The target was a redoxin domain-containing protein from Hyphomicrobiales. The site of interest comprised a helical stretch from P53 to A60 and a second helical segment, L83 to Q86, which ran into a loop from N87 to P91.

Target sequence: MAPDQRHDVHANAEQQAGDHRGKRGASLTAFAGKPVVVSLWASGCPSCRREMPMMAEAAAAPKDVTYLFVDQGERRAAIEAYLASQNLMLPNLLLDSRQDVARHYAMPGLPGTLSIGADGKLRSTHVGEISREALAAAISRLVAE

The starting binder, an antibody Fv: VH: EVQLVESGGGLIQPGGSLRLSCVVSGFSVGAYMMSWIRQAPGKGLEWVSVILSRGRIEYADSVKGRFTISRDSSQNTLYLQMNSLRAEDTAVYYCARGHFKIDAWGQGTLVTVSS VL: DIQMTQSPSPLSASVGDRVTITCQASQDISKNLNWYQQKPGKAPKLLIHDASTLQAGVPSRFSGSGSGTDFTFTISSLQPEDIATYYCQQGYTVHVTFGGGTKVEIK

The two are predicted to dock like this:
Amino acid sequence: MAPDQRHDVHANAEQQAGDHRGKRGASLTAFAGKPVVVSLWASGCPSCRREMPMMAEAAAAPKDVTYLFVDQGERRAAIEAYLASQNLMLPNLLLDSRQDVARHYAMPGLPGTLSIGADGKLRSTHVGEISREALAAAISRLVAE
Amino acid sequence: EVQLVESGGGLIQPGGSLRLSCVVSGFSVGAYMMSWIRQAPGKGLEWVSVILSRGRIEYADSVKGRFTISRDSSQNTLYLQMNSLRAEDTAVYYCARGHFKIDAWGQGTLVTVSS
Amino acid sequence: DIQMTQSPSPLSASVGDRVTITCQASQDISKNLNWYQQKPGKAPKLLIHDASTLQAGVPSRFSGSGSGTDFTFTISSLQPEDIATYYCQQGYTVHVTFGGGTKVEIK
């Protein structure tokens, strides 16, 4: 197959999420200085797919918050196929093939939303599909600090 | 309601420059892959440029080096800077949401390059 | 670039007729083939994506099939409002390409 195929151009979900303590690559501490919202998701998860357009819209808006989209347990091909099918762009798309981030924060399932302060410390978690209103409220609390 | 509204077209001499704008509503320009597609009078559709994931930008060979695609998320606007225009660039230029599959189109803005 | 060849062009048919348009890709594109309708003076509209999947809100008289290099678009019973030019488009490579279009007219 020729280079520049549909799935190849969604490249670079290769950067694996690590523990937030500055591990090489996409450590959460590399985003310190602003509050962080972490979306734990997978393209094979129906409820994740339902919230993803809203999450992509939120992440695209001008804001004082950094979004990370940390894919749980999937290969690049699956993620790229999903994003291409939906024409979606997700900033800071990270792979967590071993599900280390979900395990570290004791997230019981997908989707999950982590609210992390500018100091890198966890402020809150939301388990399951998050509404636009709940996300907005979480962001407001993070920004007000 | 998804809308894409192009502007900035007009009559220009060969070698001139134009900047096209596309203001989108009903979605964030930064949340989707965005494209420019053109259609010469009486002719078919031709892809011009795209912004793909993670900021990768691609151009059709016929415009590479002369055209620049960009976007401004705060203004919810996609741009096409067109330099060194040629007669063969004469077309209606469509702003489009998506690339491999285009699921929303603007109504287009006409660019005419003529002496 | 992948060349997309459409036929027939143009096409005339009567209201109620079954209309078939074909699209051939110069190489295997799997099911990465979309169909657009462009009415006179209007922007194109996506009807079918990934060879056979109908966009929401598109009437069921429109359908698509095929895989690899040969694709078919069908209007099961042509209606007056279906006067348009229909384009296929491959979404397999970054340099997406369109067929030349098929103008459908009513006799």
């Amino acid at each position: 197959m020729a280079p520049d195929q549909r799935h190849d151009v969604h490249a670079n979900a290769e950067q694996q999420a690590g523990d937030h303590r500055g591990k090489r690559g996409a450590s959460l501490t590399a985003f310190a200085g602003k509050p962080v919202v972490v979306s734990l998701w997978a393209s094979g998860c129906p409820s994740c797919r339902r919230e993803m357009p809203m999450m992509a819209e939120a992440a695209a808006a001008p804001k004082d918050v950094t979004y990370l989209f940390v894919d749980q347990g999937e290969r690049r091909a699956a993620i790229e196929a999903y994003l291409a099918s939906q024409n979606l762009m997700l900033p800071n798309l990270l792979l967590d093939s071993r599900q280390d981030v979900a395990r570290h924060y004791a997230m019981p399932g997908l989707p999950g939303t982590l609210s992390i302060g500018a100091d890198g410390k966890l402020r809150s978690t939301h388990v399951g599909e998050i509404s636009r209103e709940a996300l907005a409220a979480a962001i407001s609390r993070l920004v007000a600090e | 309601e998804v809308q894409l509204v192009e502007s900035g077209g007009g009559l220009i001499q060969p070698g001139g420059s134009l900047r096209l704008s596309c203001v989108v509503s009903g979605f964030s320009v930064g949340a989707y892959m965005m494209s420019w597609i053109r259609q010469a009078p009486g002719k078919g559709l031709e892809w011009v440029s795209v912004i793909l994931s993670r900021g990768r930008i691609e151009y059709a060979d016929s415009v590479k080096g002369r055209f620049t695609i960009s976007r401004d998320s705060s203004q919810n606007t996609l741009y096409l800077q067109m330099n060194s225009l040629r007669a063969e660039d004469t077309a209606v230029y469509y702003c489009a949401r998506g690339h491999f599959k285009i699921d929303a189109w603007g109504q287009g803005t006409l660019v005419t390059v003529s002496s | 670039d992948i060349q997309m060849t459409q036929s027939p062009s143009p096409l005339s048919a009567s209201v109620g007729d079954r209309v078939t348009i074909t699209c051939q890709a110069s190489q295997d594109i799997s099911k990465n083939l979309n169909w657009y309708q462009q009415k006179p003076g209007k922007a194109p509209k996506l009807l079918i994506h990934d060879a056979s999947t109908l966009q929401a809100g598109v009437p069921s008289r429109f359908s698509g099939s095929g895989s690899g290099t040969d694709f078919t678009f069908t209007i099961s019973s042509l209606q007056p409002e279906d006067i348009a030019t229909y384009y296929c488009q491959q979404g397999y490579t970054v340099h997406v390409t369109f067929g030349g279009g098929t103008k459908v007219e009513i006799k």

The prefixes H: and L: mark the binder's heavy and light chains, each numbered sequentially, and target residues carry no prefix. All structures and effects on binding were computed, and should be read as plausible estimates rather than measurements. Each design was built on and compared with the best so far, termed the template.

In the starting model, CDR-H1 lay across the site. H:S28 hydrogen-bonded to E57, while H:A31 and H:M33 paired backbone to backbone with M89 and N87, respectively. H:K101 and H:D103 of CDR-H3 also bonded to N87, and CDR-H2 and L:N32 reached the target's N-terminal region.

The first design, G to Q at position H:30 in CDR-H1, was predicted to lower affinity. The glycine had only grazed A60 and M89, and the variant could not be placed reliably on the target. The loop may have depended on glycine's small size or backbone freedom. The template was unchanged.

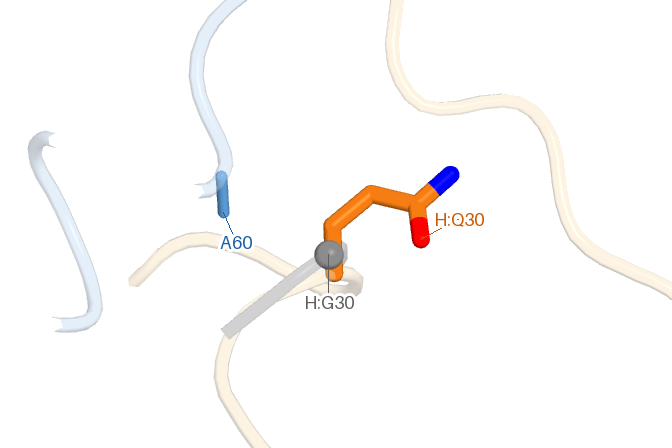
G to Q at position H:30 near A60, with the old side chain in gray, the new one in orange and target residues in blue. The close-ups each come from a single predicted structure, whose polar contacts are dashed; a bond that most other predictions lack is treated as absent in the text.

Mutating Y to W at position H:32, also in CDR-H1, made predicted binding stronger. Tryptophan kept the tyrosine's packing against N87 and L88 and added a hydrogen bond to E57. The indole offers both a broad face and an NH donor suited to a carboxylate, which apparently outweighed the loss of a bond from H:K101 to the S85 backbone. This design became the template.

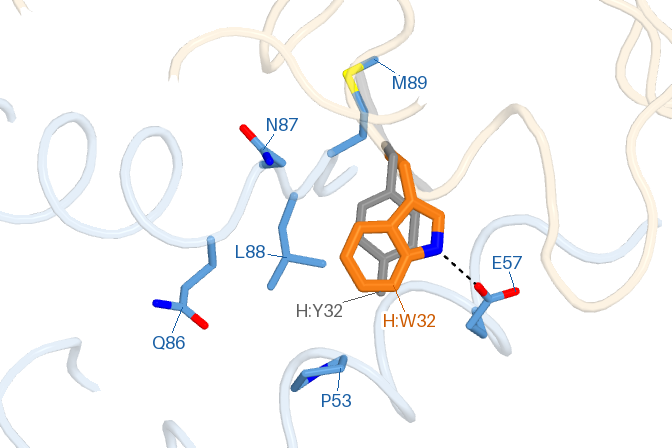
Y to W at position H:32, with P53, E57, N87 and L88.

For A to R at position H:31, the computed verdict was much worse binding. Alanine had nestled against A56 and E57 while its backbone bonded to M89. No dependable binding mode emerged with arginine, which was probably too large for this space despite the nearby acid. The mutation was discarded.

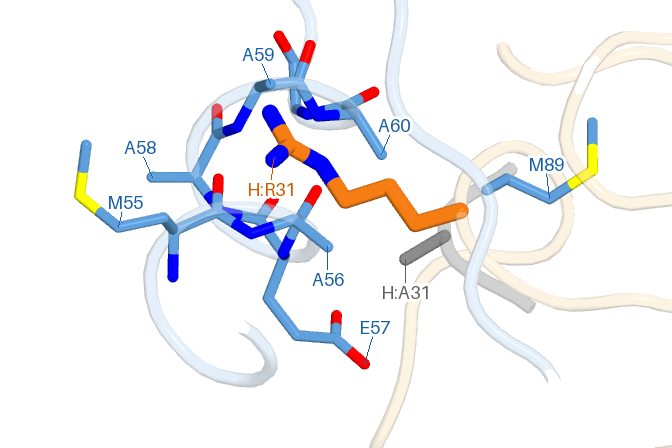
A to R at position H:31, overlaid on the earlier design's pose, with A56, E57, A60 and M89.

With A to L at position H:31, I to M at H:51 and G to R at H:98, the binder was expected to bind far less strongly. H:I51 in CDR-H2 had brushed M89, and H:G98 in CDR-H3 had brushed N87. The variant's placement was uncertain, and although crowding was a plausible cause, no single mutation could be blamed. None was kept.

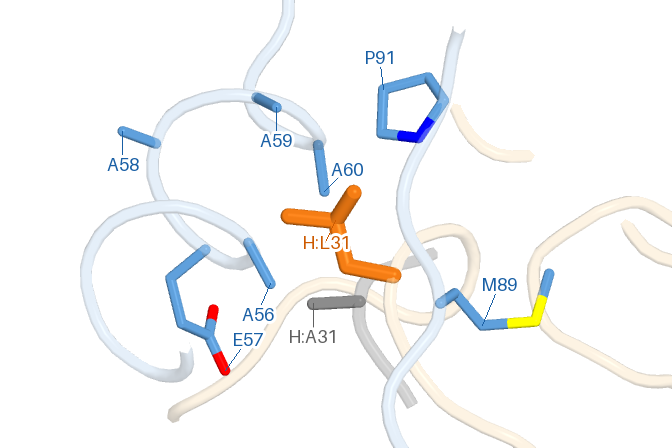
A to L at position H:31, overlaid on the earlier design's pose, with A56, E57, A60 and M89.

The design combining G to Q at position H:30, W to Y at H:32 and R to E at H:54 was predicted to lower affinity sharply. No credible complex was obtained. The design repeated an unfavorable mutation, undid a favorable one, and reversed the charge of a CDR-H2 arginine that in this template formed salt bridges with D19 and E80. Their separate effects were unresolved, and the template stood.

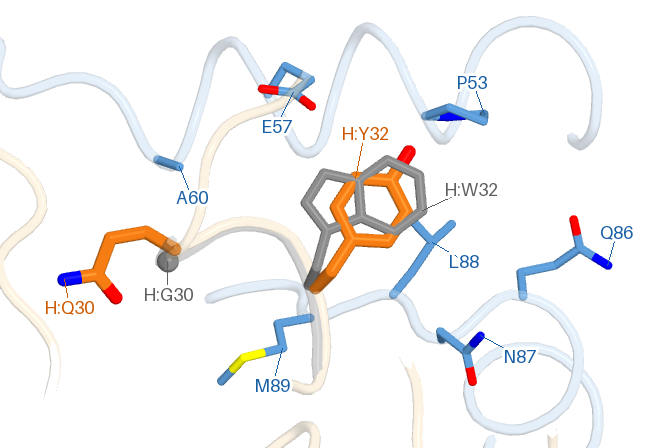
W to Y at position H:32 and G to Q at H:30, with E57, A60, N87 and L88.

Mutating F to L at position H:100 in CDR-H3 made modelled binding much stronger. Phenylalanine had rested on A84 in the template, whereas leucine only skimmed A84 and N87, and H:M33 now packed against A84. The smaller side chain may have let the neighboring loop settle against the helix, although these contacts hardly explained so large a gain. This design became the template.

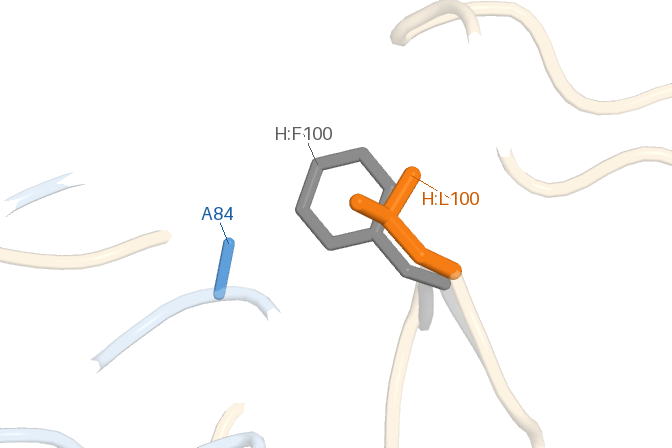
F to L at position H:100, beside A84.

For G to T at position H:98, predicted binding worsened greatly. The glycine had made only glancing contact with N87, yet the variant had no well-defined position on the target. A branched side chain may have crowded N87 or distorted CDR-H3, and glycine was retained.

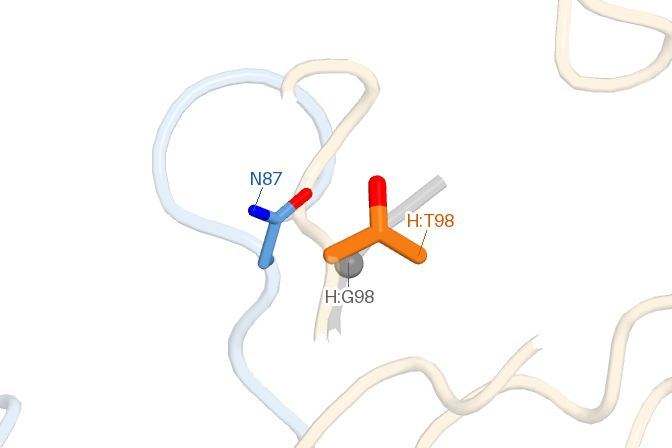
G to T at position H:98, overlaid on the earlier design's pose, beside N87.

Given S to G at position H:28, L to V at H:52 and G to T at H:55, the binder was expected to bind more strongly. H:G28 gave up the serine's side-chain bond to E57 but kept the backbone bond. In CDR-H2, H:V52 touched M89 as lightly as leucine had, H:T55 lost the glycine's faint contact with M89, and H:R54 gained packing on P91. That packing may have helped, but no mutation could be credited individually. All three entered the template.

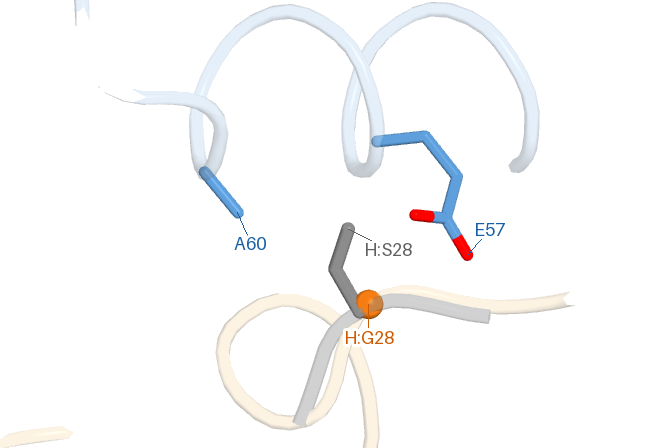
S to G at position H:28, with E57 and A60.

The design with G to Y at position H:30 was predicted to be affinity-lowering. Despite its size, tyrosine engaged A60 and M89 no more than glycine had. H:I51 gained packing on M89, and H:W32 lost the contact it had by then made with P53. As with glutamine, the cost may have lain in loop geometry, and the mutation was dropped.

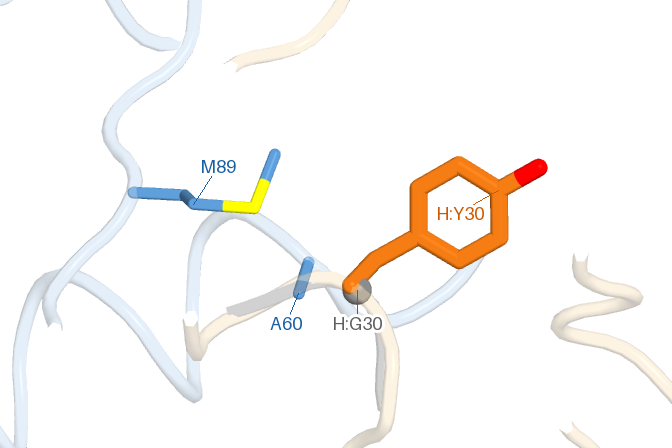
G to Y at position H:30, with A60 and M89.

Mutating G to E at position H:28 made essentially no difference to computed binding. The backbone bond to E57 persisted, and new packing on E57, A60 and A61 perhaps offset the repulsion between the two glutamates. The same shifts at H:I51 and H:W32 recurred, suggesting that they did not explain the preceding loss. The template kept glycine.

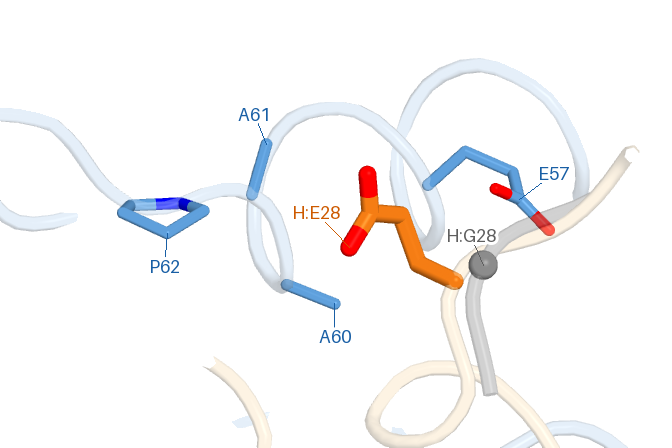
G to E at position H:28, with E57, A60 and A61.

For R to L at position H:54, G to V at H:98 and D to E at H:103, the predicted verdict was far poorer binding. These positions had packed on P91, grazed N87 and hydrogen-bonded to N87, respectively, and the variant could not be positioned with confidence. Valine was a suspect because the similarly shaped threonine had been damaging alone, but its effect was not isolated. The design was set aside.

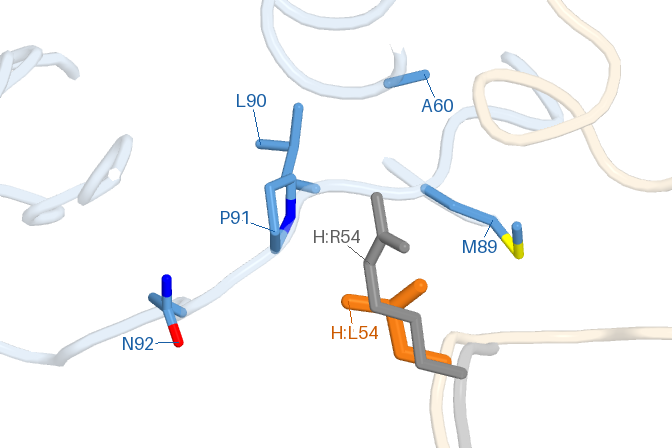
R to L at position H:54, with M89, L90 and P91.

With A to V at position H:31, the binder was expected to bind much less strongly. Valine preserved both the packing on A56 and E57 and the backbone bond to M89, so the contacts did not account for the loss. Together with the arginine and leucine designs, the result suggested little room beyond a methyl group. Alanine stayed.

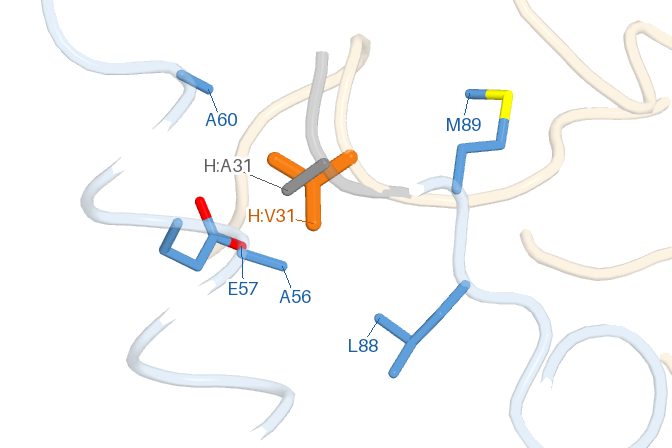
A to V at position H:31, with A56, E57, A60 and M89.

The design with M to S at position H:33 was predicted to reduce affinity. Serine maintained the backbone bond and packing with N87 but no longer reached A84. The long, nonpolar methionine had presumably contributed by covering that alanine, and it was retained.

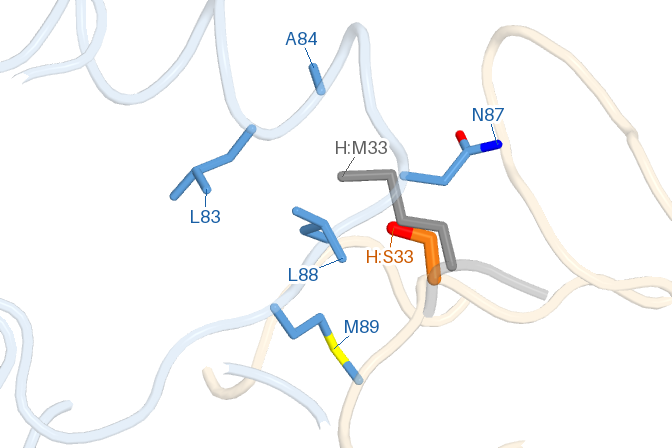
M to S at position H:33, with A84 and N87.

Mutating R to E at position H:54 left modelled binding about the same. Glutamate packed on P91 as arginine had, again with the shifts at H:I51 and H:W32. In this template, which lacked the earlier salt bridges, the aliphatic stem of the side chain seemed to matter more than its charge. Arginine remained.

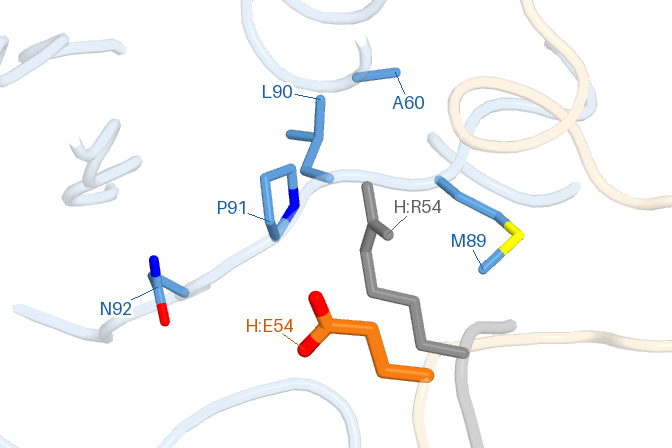
R to E at position H:54, with M89, L90 and P91.

For K to F at position H:101, predicted binding worsened markedly. The backbone bond to N87 survived, but phenylalanine could not replace the lysine's bond to the S85 backbone, present again in this template. H:D103 also lost its bond to N87, and H:W32 its contact with P53. New packing of H:W32 on E57, H:I51 on M89 and H:T55 on R21 did not compensate. Since an earlier design had improved without the S85 bond, the wider disturbance around N87 probably contributed. The mutation was not kept.

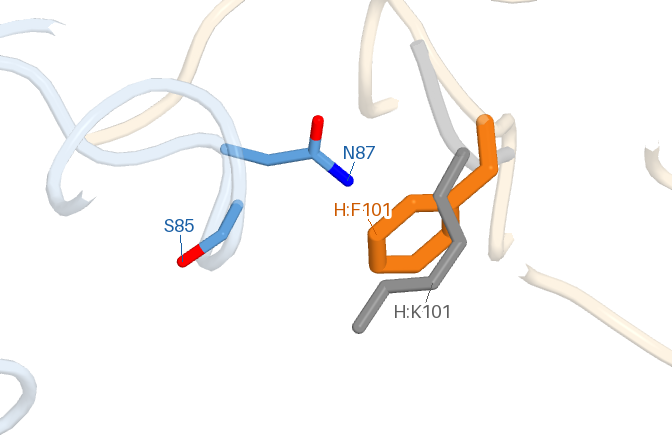
K to F at position H:101, with S85 and N87.

The best design carried G at H:28, W at H:32, V at H:52, T at H:55 and L at H:100. It was predicted to bind far better than the starting binder, through a confidently modelled interface.

Final sequence: VH: EVQLVESGGGLIQPGGSLRLSCVVSGFGVGAWMMSWIRQAPGKGLEWVSVIVSRTRIEYADSVKGRFTISRDSSQNTLYLQMNSLRAEDTAVYYCARGHLKIDAWGQGTLVTVSS VL: DIQMTQSPSPLSASVGDRVTITCQASQDISKNLNWYQQKPGKAPKLLIHDASTLQAGVPSRFSGSGSGTDFTFTISSLQPEDIATYYCQQGYTVHVTFGGGTKVEIK

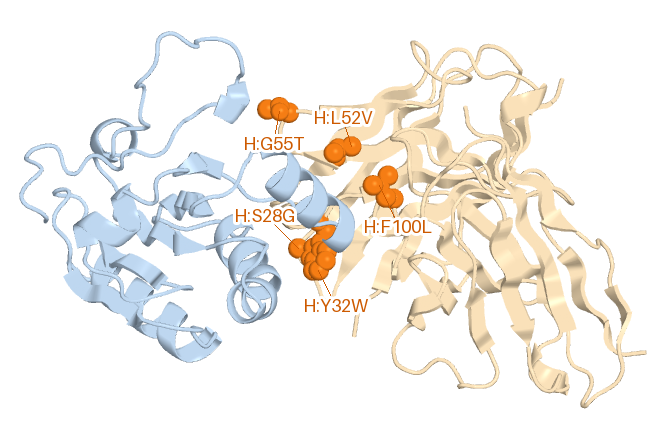
The final complex, with the target in pale blue, the binder in pale orange and side chains differing from the start as orange spheres.

Overall, the predictions favored a heavy-chain interface centered on E57 and N87. CDR-H1 bonded through its backbone to E57, N87 and M89. It was best served by alanine at H:31, tryptophan at H:32 to cover P53, N87 and L88 while bonding to E57, and a long nonpolar side chain at H:33 to reach A84. In CDR-H3, N87 was held by the backbones of H:H99 and H:K101 and by H:D103, with leucine preferred to phenylalanine at H:100. H:28 tolerated glutamate, and H:54 accepted either charge against P91. The changes disfavored were replacing glycine at H:30 or H:98, enlarging H:31, shortening H:33 to serine, and exchanging the lysine at H:101 for an aromatic ring.